# A minibinder for a probable molybdenum cofactor guanylyltransferase

The target is a probable molybdenum cofactor guanylyltransferase from Anoxybacillus, and the sequence shown may be one domain of it.

Target sequence: MKTIGIVLAGGQSKRFGEPKALALRCGKPFLFYSVEALRSIVDQVVVVAQPHIQKQLQLKDVQWIEDVSQHKGKGPLAGIYSAMKHYEATWYIVLPCDIPFIHKTIVTSLKQQADDAFDAIVPYVNRRPQPLVAIYHHRVKSLMYDCLQQGEYRMYTFLSSCRVKHIEMKEEQPFMNINTKEQYYKWIG

Starting minibinder: MDVSDEEIAELFRRFLELYRVESAKFRAEIAADGSSLSDDELVRRVRFFRMNLFKLFMRQNPGYPDDILLFVRNTAMEVYLPDSDPKFERPR

Folding the sequences together gives this model.
């Protein structure tokens, strides 16, 4: 059973005048932590990013792509679809690039929960679903395509068409998005 | 935004009532077309029904964050209505 890790490093959000994928924790870019959480668990890691991120971060043993041209810059759904279009697998584990406290135990738990009866296994933390820290069955590729063709770019709307296995996770910190200067100062430094 | 247990319970009631009303309409539509629908087309219609239902739920509850509304929808579908939906697509 082939499993691919997808790291979403697209988007225009910046921290301190730079893309958040390049922001540092302990001297390493945020993107590094998502890739490393996946590397030993999945068969292949695919990073969805603009070319300038690739040039700045010469990461070993990952595949780099950008969004498909007709949906470029249209958010995480387009990024996931683009990776699924280019790389075949049974299951796809998705991580964003802005969760620098993620650890591989979370990724292992998602892979262990994979079940062909479901389109997706999506954790929730304090009643908040985590669609970008989740595992998706390859059958959702056509569903994502249909959504994108209709101009529907929102993950929550896409997921409402899916059969979802909804699992509670107790740890909050691994899921913490660091998106603002205030969050960065408070939690990183 | 924190949402109280009482608010969550009310959102569940709203979703279940919305589902009851809209699924009855959907089942009637499928019954009118039923003998001409392939399994694949039925699954596609179910997925559209679910997405449109959730969009309506969001429109009726604009004061709540979308992630809370999705949590309510997922929990209701999994816990209270596990076998009430039309057949889902599965690999063979």
């Amino acid at each position: 059973m082939k499993t691919i890790g997808i790291v979403l490093a697209g988007g225009q959000s910046k921290r301190f005048g730079e893309p958040k994928a390049l922001a540092l924790r302990c001297g390493k870019p945020f993107l590094f932590y998502s890739v490393e959480a996946l590397r030993s668990i999945v068969d292949q890691v695919v990073v969805v990013a603009q070319p300038h991120i690739q040039k700045q971060l010469q990461l070993k043993d990952v595949q780099w792509i950008e969004d498909v041209s007709q949906h470029k810059g249209k958010g995480p759904l387009a990024g996931i679809y683009s990776a699924m279009k280019h790389y075949e697998a049974t299951w796809y584990i998705v991580l964003p690039c802005d969760i620098p406290f993620i650890h591989k135990t979370i990724v292992t738990s998602l892979k262990q929960q994979a079940d062909d009866a479901f389109d997706a296994i999506v954790p929730y933390v304090n009643r908040r679903p985590q669609p970008l820290v989740a595992i998706y069955h390859h059958r959702v590729k056509s569903l994502m395509y249909d959504c994108l063709q209709q101009g529907e770019y929102r993950m929550y709307t896409f997921l409402s068409s899916c059969r979802v296995k909804h699992i509670e996770m107790k740890e909050e910190q691994p899921f913490m998005n660091i998106n603002t200067k205030e969050q960065y100062y408070k939690w990183i430094g | 935004m924190d949402v109280s247990d009482e608010e969550i319970a009310e959102l569940f009631r709203r979703f279940l009532e919305l589902y009851r009303v809209e699924s009855a309409k959907f089942r009637a539509e499928i019954a009118a077309d039923g003998s001409s629908l392939s399994d694949d087309e039925l699954v596609r219609r179910v997925r559209f029904f679910r997405m449109n239902l959730f969009k309506l739920f969001m429109r009726q509850n604009p004061g709540y964050p979308d992630d809370i509304l999705l949590f309510v929808r997922n929990t209701a579908m999994e816990v209270y209505l596990p076998d009430s939906d039309p057949k889902f697509e599965r690999p063979r």

The structures and the effect of every substitution were computed, not measured: each effect was inferred from how favorably a structure prediction model judged the interface.

## 1. Asp67→Glu + Glu89→Lys

The first mutant, built on the starting design as the current lead, combined Asp67→Glu in the binder's third helix with Glu89→Lys in its C-terminal loop. The pair was predicted to be strongly harmful, and neither substitution was kept. In the lead, Asp67 formed a salt bridge with the target's Arg128 and also lay against Tyr156. Glu67 still touched Tyr156 and reached Pro129, but lost Arg128 altogether. Residue 89 had no steady target contact before or after. Elsewhere, binder Arg44 lost its salt bridge with Asp146, and Met51 its contact with Cys147. Glutamate carries the same charge as aspartate but is one carbon longer, so the extra length may have suited this spot poorly.

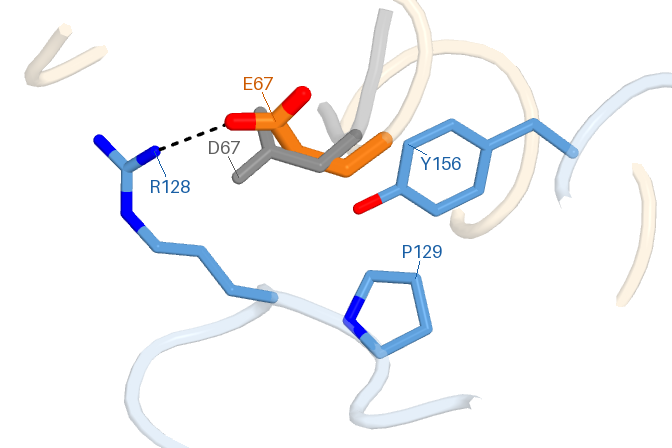
Close-up of Asp67→Glu with target residues Arg128, Pro129 and Tyr156; the old side chain is gray, the new one orange and the target's residues blue. In every panel, a dashed line is a polar contact in that particular model; the description keeps to bonds found in a majority of the models.

## 2. Thr75→Ala + Arg90→Met

This mutant changed Thr75, in the third helix, to alanine and Arg90, in the C-terminal loop, to methionine. Together the substitutions were predicted to be harmless, but with no gain to show they were not carried forward. Thr75 had only grazed the target's His166, and Arg90 had made light contact with Ala117 and Arg139. Ala75 and Met90 made no steady contact at all. Two contacts outside the edited positions also went: Ile8 with Arg127, and Met51 with Cys147. Since both original side chains sat at the fringe of the interface, there was probably little to lose by trimming them.

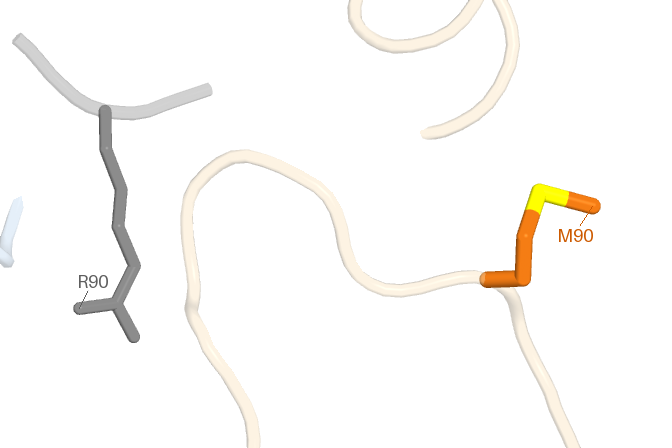
Close-up of Arg90→Met, with the old binder laid onto the new pose; no target residue is close enough to be drawn.

## 3. Arg44→Gln + Lys55→Trp + Asp67→Glu + Leu70→Ile

Four substitutions were made here, two in the second helix (Arg44→Gln, Lys55→Trp) and two in the third (Asp67→Glu, Leu70→Ile). The combination was predicted to be strongly harmful, and the current lead stood. In that lead, Arg44 paired with the target's Asp146, Lys55 paired with Glu152 and lay against Thr157, Asp67 paired with Arg128, and Leu70 nestled among Pro129, Tyr156 and Leu159. The mutant was not placed reliably on the target, so its new contacts cannot be read. One likely contributor is Trp55, which is bulky and uncharged and cannot replace lysine's positive charge opposite Glu152. The four effects cannot be separated.

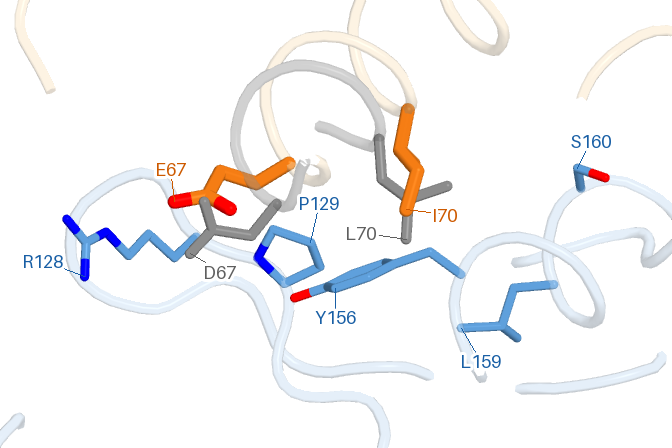
Close-up of Asp67→Glu and Leu70→Ile with target residues Arg128, Pro129, Tyr156, Leu159 and Ser160.

## 4. Met51→Leu + Glu78→Trp

Met51→Leu, in the second helix, was paired with Glu78→Trp, near the end of the third. The model predicted this mutant to be strongly harmful, so both positions reverted. Met51 had touched the target's Cys147, Thr157 and Ser161; Leu51 kept the last two but not Cys147. Glu78 had only skimmed His166, whereas Trp78 lay against Phe118. The mutant also lost Ile8's contact with Arg127 and the salt bridge between Arg44 and Asp146. An aromatic residue meeting Phe118 might have been expected to help, and the contacts do not explain why the result was so poor.

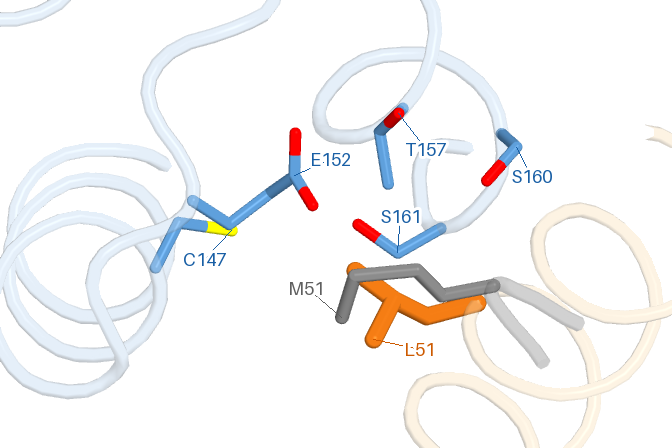
Close-up of Met51→Leu with target residues Cys147, Glu152, Thr157, Ser160 and Ser161.

## 5. Ser4→Gln + Glu89→Val

Both substitutions fell in loops: Ser4→Gln near the N-terminus and Glu89→Val near the C-terminus. They were predicted to be harmless, and the current lead was left unchanged. Ser4 had brushed the target's Arg127, and Gln4 did much the same. Position 89 again made no steady contact with either side chain. Arg44's salt bridge with Asp146 and Met51's contact with Cys147 were both absent from this mutant, yet the prediction hardly moved. The edited residues lay at or beyond the edge of the interface, which probably explains the small effect.

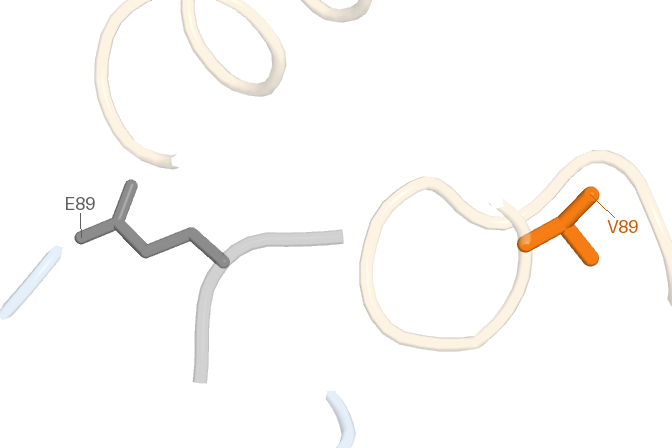
Close-up of Glu89→Val, with the old binder laid onto the new pose; no target residue is close enough to be drawn.

## 6. Arg47→His + Phe54→Pro

This mutant carried two substitutions in the second helix, Arg47→His and Phe54→Pro. It was predicted to be strongly harmful and was set aside. Arg47 was one of the lead's busiest residues: it formed a salt bridge with the target's Asp119, lay against Leu143 and hydrogen-bonded to the backbone of Ser161. Phe54 covered Tyr156 and Ser160. The model gave no trustworthy placement for the mutant, so what replaced these contacts is unknown. Proline fits poorly within a helix, which may have disturbed the whole segment, though the histidine could be equally to blame.

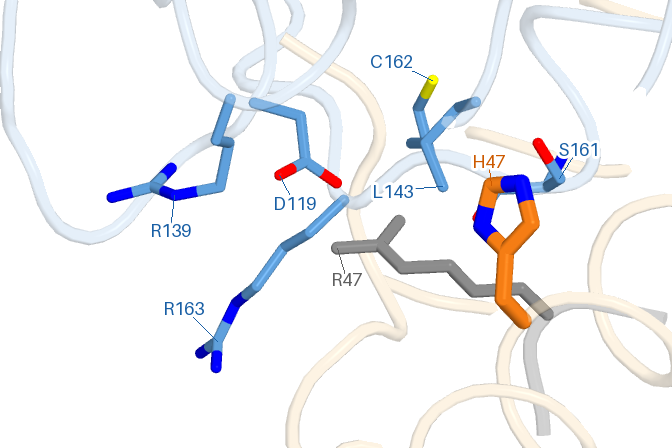
Close-up of Arg47→His, with the variant laid onto the earlier design's pose, and target residues Asp119, Arg139, Leu143, Ser161, Cys162 and Arg163.

## 7. Arg47→Lys + Asp67→Asn

Here Arg47→Lys in the second helix was joined to Asp67→Asn in the third. Both are conservative in size, but the pair was predicted to be strongly harmful and was not adopted. Lys47 still lay against the target's Leu143, but it lost the salt bridge with Asp119 and the hydrogen bond to the Ser161 backbone. Asn67 stayed beside Arg128 and Tyr156 and added Pro129, but its salt bridge with Arg128 was gone, as expected for a side chain without charge. Binder Asn74 gained a hydrogen bond to His166, while Ile8 lost its contact with Arg127. The loss of polar links at both positions probably mattered, but the mutant does not show which loss cost more.

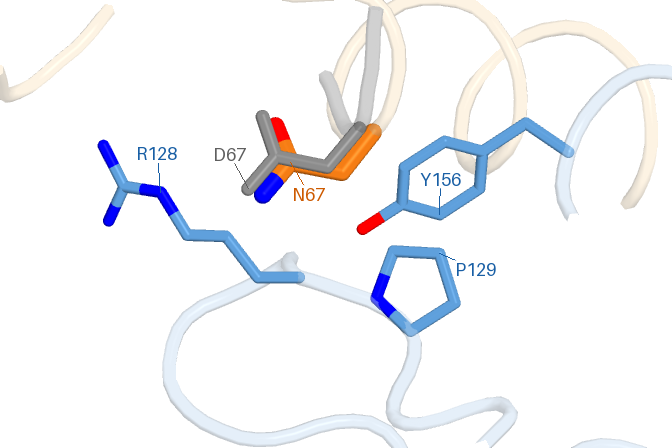
Close-up of Asp67→Asn with target residues Arg128, Pro129 and Tyr156.

## 8. Ile8→Val + Ile68→Thr + Phe71→Met + Pro91→Arg

Four substitutions were spread across the first helix (Ile8→Val), the third helix (Ile68→Thr, Phe71→Met) and the C-terminal loop (Pro91→Arg). The set was predicted to be strongly harmful, leaving the current lead in place. Phe71 had met the target's Tyr124, Arg127, Pro129 and His166; Met71 kept only Tyr124. Val8 lost Arg127, Thr68 traded its contact with Arg127 for a faint one with Arg128, and Arg91 lost Arg139. Val3 and Asp5 also let go of Arg127, and Met51 of Cys147. Small gains by Phe54, at Thr157, and Asn74, at His166, did not compensate. Threonine is smaller and more polar than isoleucine, which may have cost some packing, but no single substitution can be held responsible.

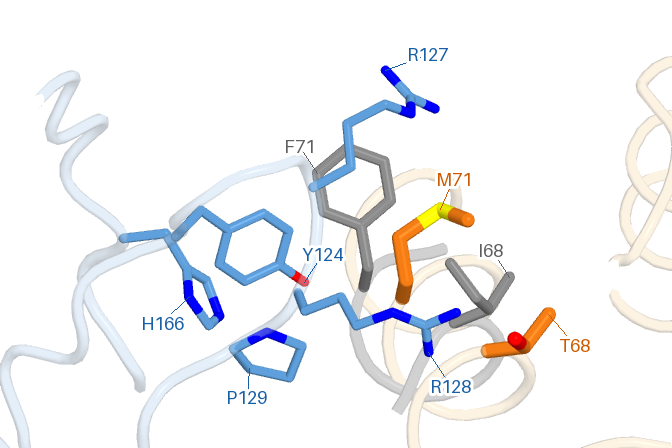
Close-up of Phe71→Met and Ile68→Thr with target residues Tyr124, Arg127, Arg128, Pro129 and His166.

## 9. Asp40→Ala + Pro91→Phe

Asp40→Ala, in the second helix, was combined with Pro91→Phe, in the C-terminal loop. The mutant was predicted to be harmless, and since it brought no improvement, neither substitution was retained. Asp40 had no steady contact with the target, and Ala40 had none either. Pro91 had rested on the target's Arg139; Phe91 left it and only skimmed Arg163. Arg50 came to lie against Ser161, while the Arg44 salt bridge with Asp146 and the Met51 contact with Cys147 disappeared. The larger aromatic ring found no firm partner here, which may be why it brought no benefit.

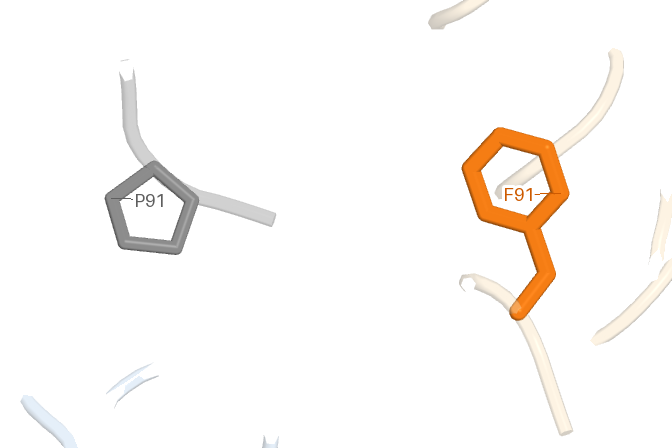
Close-up of Pro91→Phe, with the old binder laid onto the new pose; no target residue is close enough to be drawn.

## 10. Arg47→Gln + Arg50→Gln + Phe54→Asn + Lys55→Arg

All four substitutions lay in the second helix: Arg47→Gln, Arg50→Gln, Phe54→Asn and Lys55→Arg. Together they were predicted to be strongly harmful, and the lead was kept as it was. They altered the salt bridges to the target's Asp119 (from Arg47) and Glu152 (from Lys55), Arg50's light contacts with Ser160, Ser161 and Cys162, and Phe54's cover over Tyr156 and Ser160. No dependable pose emerged from which to read the replacements. Glutamine is neutral and cannot form Arg47's salt bridge with Asp119, a plausible part of the damage. With so much changed at once, the individual shares remain unknown.

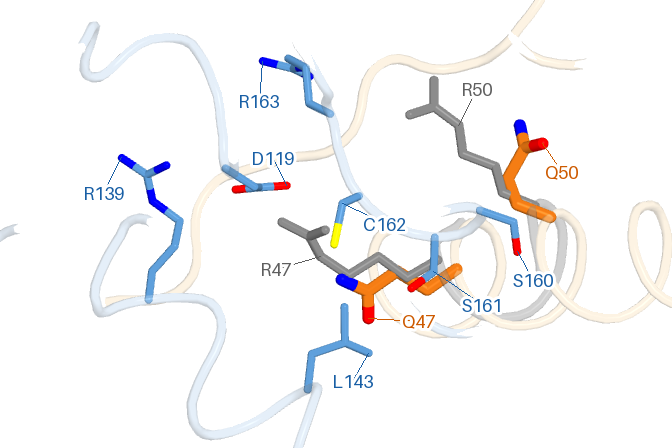
Close-up of Arg47→Gln and Arg50→Gln with target residues Asp119, Arg139, Leu143, Ser160, Ser161, Cys162 and Arg163.

## 11. Ser4→Leu + Asp67→Tyr + Phe71→Val + Glu78→Lys

This mutant joined Ser4→Leu in the N-terminal loop to three substitutions in the third helix: Asp67→Tyr, Phe71→Val and Glu78→Lys. As a group they were predicted to be harmless, and the current lead remained the reference. Tyr67 gave up the salt bridge with the target's Arg128 but stayed against Arg128 and Tyr156 and added Pro129. Val71 kept Tyr124 and Pro129 while losing Arg127 and His166. Leu4 and Lys78 lost the slight contacts of their predecessors. Val3, Asp5 and Ile8 all lost Arg127, and Phe54 gained Thr157. Tyrosine's broad aromatic ring may have offset part of the lost charge pairing, but the contacts do not fully explain why so many losses were tolerated.

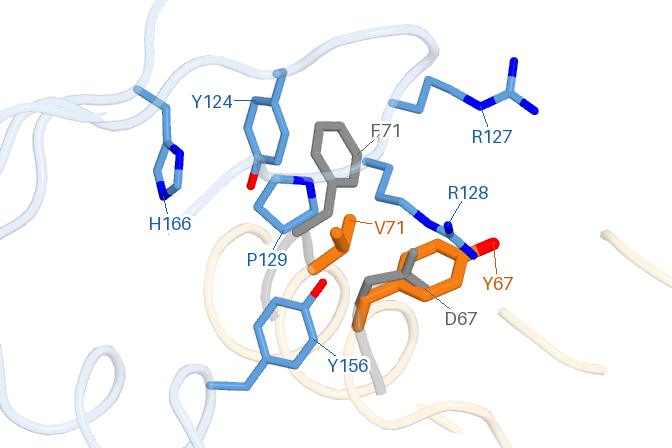
Close-up of Asp67→Tyr and Phe71→Val with target residues Tyr124, Arg127, Arg128, Pro129, Tyr156 and His166.

## 12. Arg47→Glu + Arg50→Gln

Arg47→Glu and Arg50→Gln again altered the second helix. The mutant was predicted to be strongly harmful and was dropped. Arg47 had joined the target's Asp119, Leu143 and the Ser161 backbone, while Arg50 had lightly met Ser160, Ser161 and Cys162. Once more the model could not settle on how the mutant would sit. Glu47 reverses the charge, placing a negative side chain where the lead had a positive one facing Asp119, so repulsion is a likely reason. Gln50's contribution cannot be isolated.

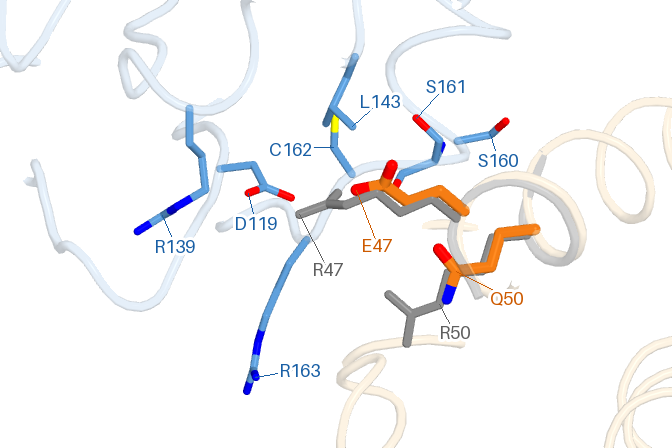
Close-up of Arg47→Glu and Arg50→Gln, with the variant laid onto the earlier design's pose, and target residues Asp119, Arg139, Leu143, Ser160, Ser161, Cys162 and Arg163.

## 13. Asp67→Tyr + Glu89→Ile

Asp67→Tyr returned in the third helix, this time with Glu89→Ile in the C-terminal loop. The pair was predicted to be plainly harmful, so the lead kept Asp67 and Glu89. Tyr67 remained against the target's Arg128 and Tyr156 but could not form the salt bridge with Arg128. Ile89, like Glu89, had no steady contact. Ile8 and Ile68 both lost Arg127, and Arg44 lost Asp146. The missing charge at position 67 may have contributed, yet the same tyrosine had been tolerated in different company, so its effect appears to depend on context.

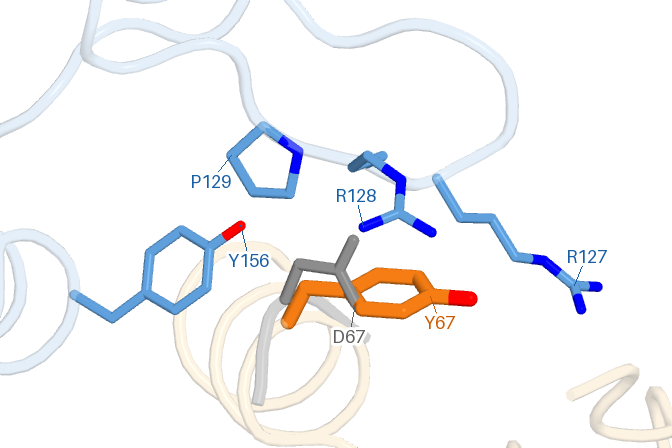
Close-up of Asp67→Tyr with target residues Arg127, Arg128, Pro129 and Tyr156.

## 14. Ile8→Arg + Lys55→Arg

This mutant placed arginine at two positions, Ile8→Arg in the first helix and Lys55→Arg in the second. It was predicted to be helpful, and both substitutions were carried forward in a new current lead. Arg8 still lay against the target's Arg127, despite the like charges. Arg55 preserved the salt bridge with Glu152 and the contact with Thr157, though it also came near the positively charged Arg154. Around them, Arg47 gained contact with Ser161, Phe54 with Thr157, and Asn74 a hydrogen bond to His166. Against that, Val3 lost its backbone hydrogen bond to Arg127, Arg44 its salt bridge with Asp146, and Met51 its contact with Cys147. Arginine keeps lysine's positive charge, which fits the survival of the Glu152 pairing; the source of the improvement itself is less clear.

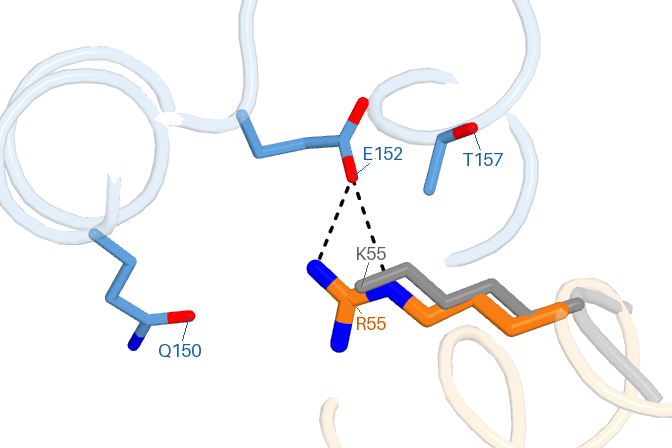
Close-up of Lys55→Arg with target residues Gln150, Glu152 and Thr157.

## 15. Phe54→Tyr + Asp66→Ser + Arg73→Gln + Asp83→Asn

Built on the new lead, this mutant combined Phe54→Tyr in the second helix, Asp66→Ser and Arg73→Gln in the third, and Asp83→Asn in a loop. The group was predicted to be helpful, and all four substitutions joined the lead. Tyr54 held on to the target's Tyr156, Thr157 and Ser160, and Ser66 still touched Tyr156. Gln73 kept the hydrogen bond to the Ser160 backbone while giving up arginine's packing there. Residue 83 made no steady contact in either form. Arg8 gained hydrogen bonds to Tyr124 and to the backbone of Arg127, and Arg44 recovered its salt bridge with Asp146. Arg55 lost Thr157, Phe71 lost Arg127, and Asn74 lost a hydrogen bond to Tyr124. Tyrosine retains phenylalanine's aromatic ring, which probably explains why position 54 kept its contacts, but the gain belongs to the group.

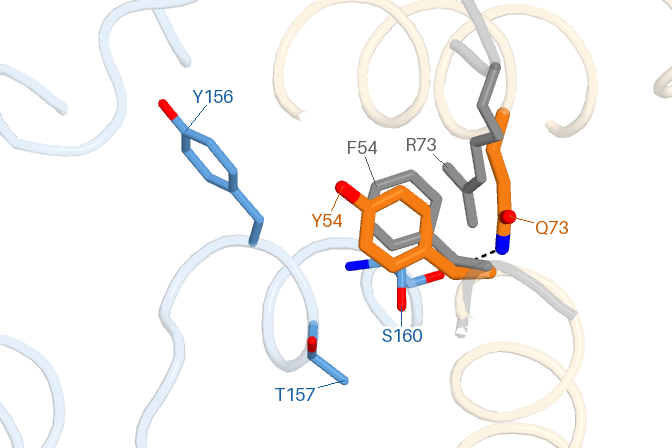
Close-up of Phe54→Tyr and Arg73→Gln with target residues Tyr156, Thr157 and Ser160.

## The final design

The last mutant was the overall best. It differed from the starting design by Ile8→Arg, Phe54→Tyr, Lys55→Arg, Asp66→Ser, Arg73→Gln and Asp83→Asn, which together were predicted to be strongly helpful.

Final minibinder: MDVSDEERAELFRRFLELYRVESAKFRAEIAADGSSLSDDELVRRVRFFRMNLYRLFMRQNPGYPSDILLFVQNTAMEVYLPNSDPKFERPR

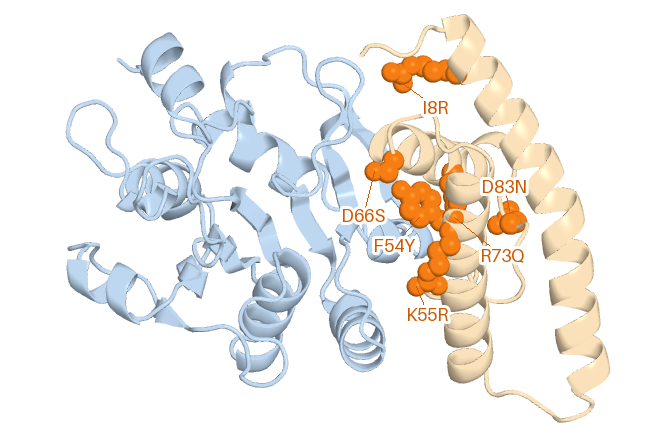
The whole final complex, with the target pale blue, the binder pale orange, and the side chains that differ from the start shown as orange spheres.

## What this target wants from a binder

The predictions favor a second helix that presents positive charge to the target's acidic residues. Position 47 has the most consistent case for arginine, which meets Asp119, Leu143 and the Ser161 backbone: histidine, lysine, glutamine and glutamate all appeared in strongly harmful mutants, though always with other substitutions. Position 55 should probably stay positive opposite Glu152. Arginine there was part of a helpful pair, although it also appeared in a harmful group. Arg44's salt bridge with Asp146 looks useful but dispensable, since it was missing from some harmless mutants and one helpful one.

Position 54 appears to want an aromatic side chain against Tyr156, Thr157 and Ser160. Tyrosine belonged to a helpful group, whereas proline and asparagine came in harmful ones. On the third helix, aspartate at 67 is the safest choice for pairing with Arg128. Glutamate and asparagine appeared only in strongly harmful mutants, and tyrosine gave mixed results. Phe71 offers broad contact with Tyr124, Pro129 and His166, but valine was tolerated in one combination, so phenylalanine is favored rather than required. At position 8, arginine is favored by its place in the helpful pair and its later hydrogen bonds, even beside Arg127.

The main things to avoid are losing or reversing the charge at 47, putting proline or a small polar residue at 54, and assuming that a similar side chain will do at 47 or 67. The loop positions 4, 89, 90 and 91 made light contacts or none in most mutants and offer little leverage. Because nearly every mutant changed several residues, these remain preferences to test one substitution at a time.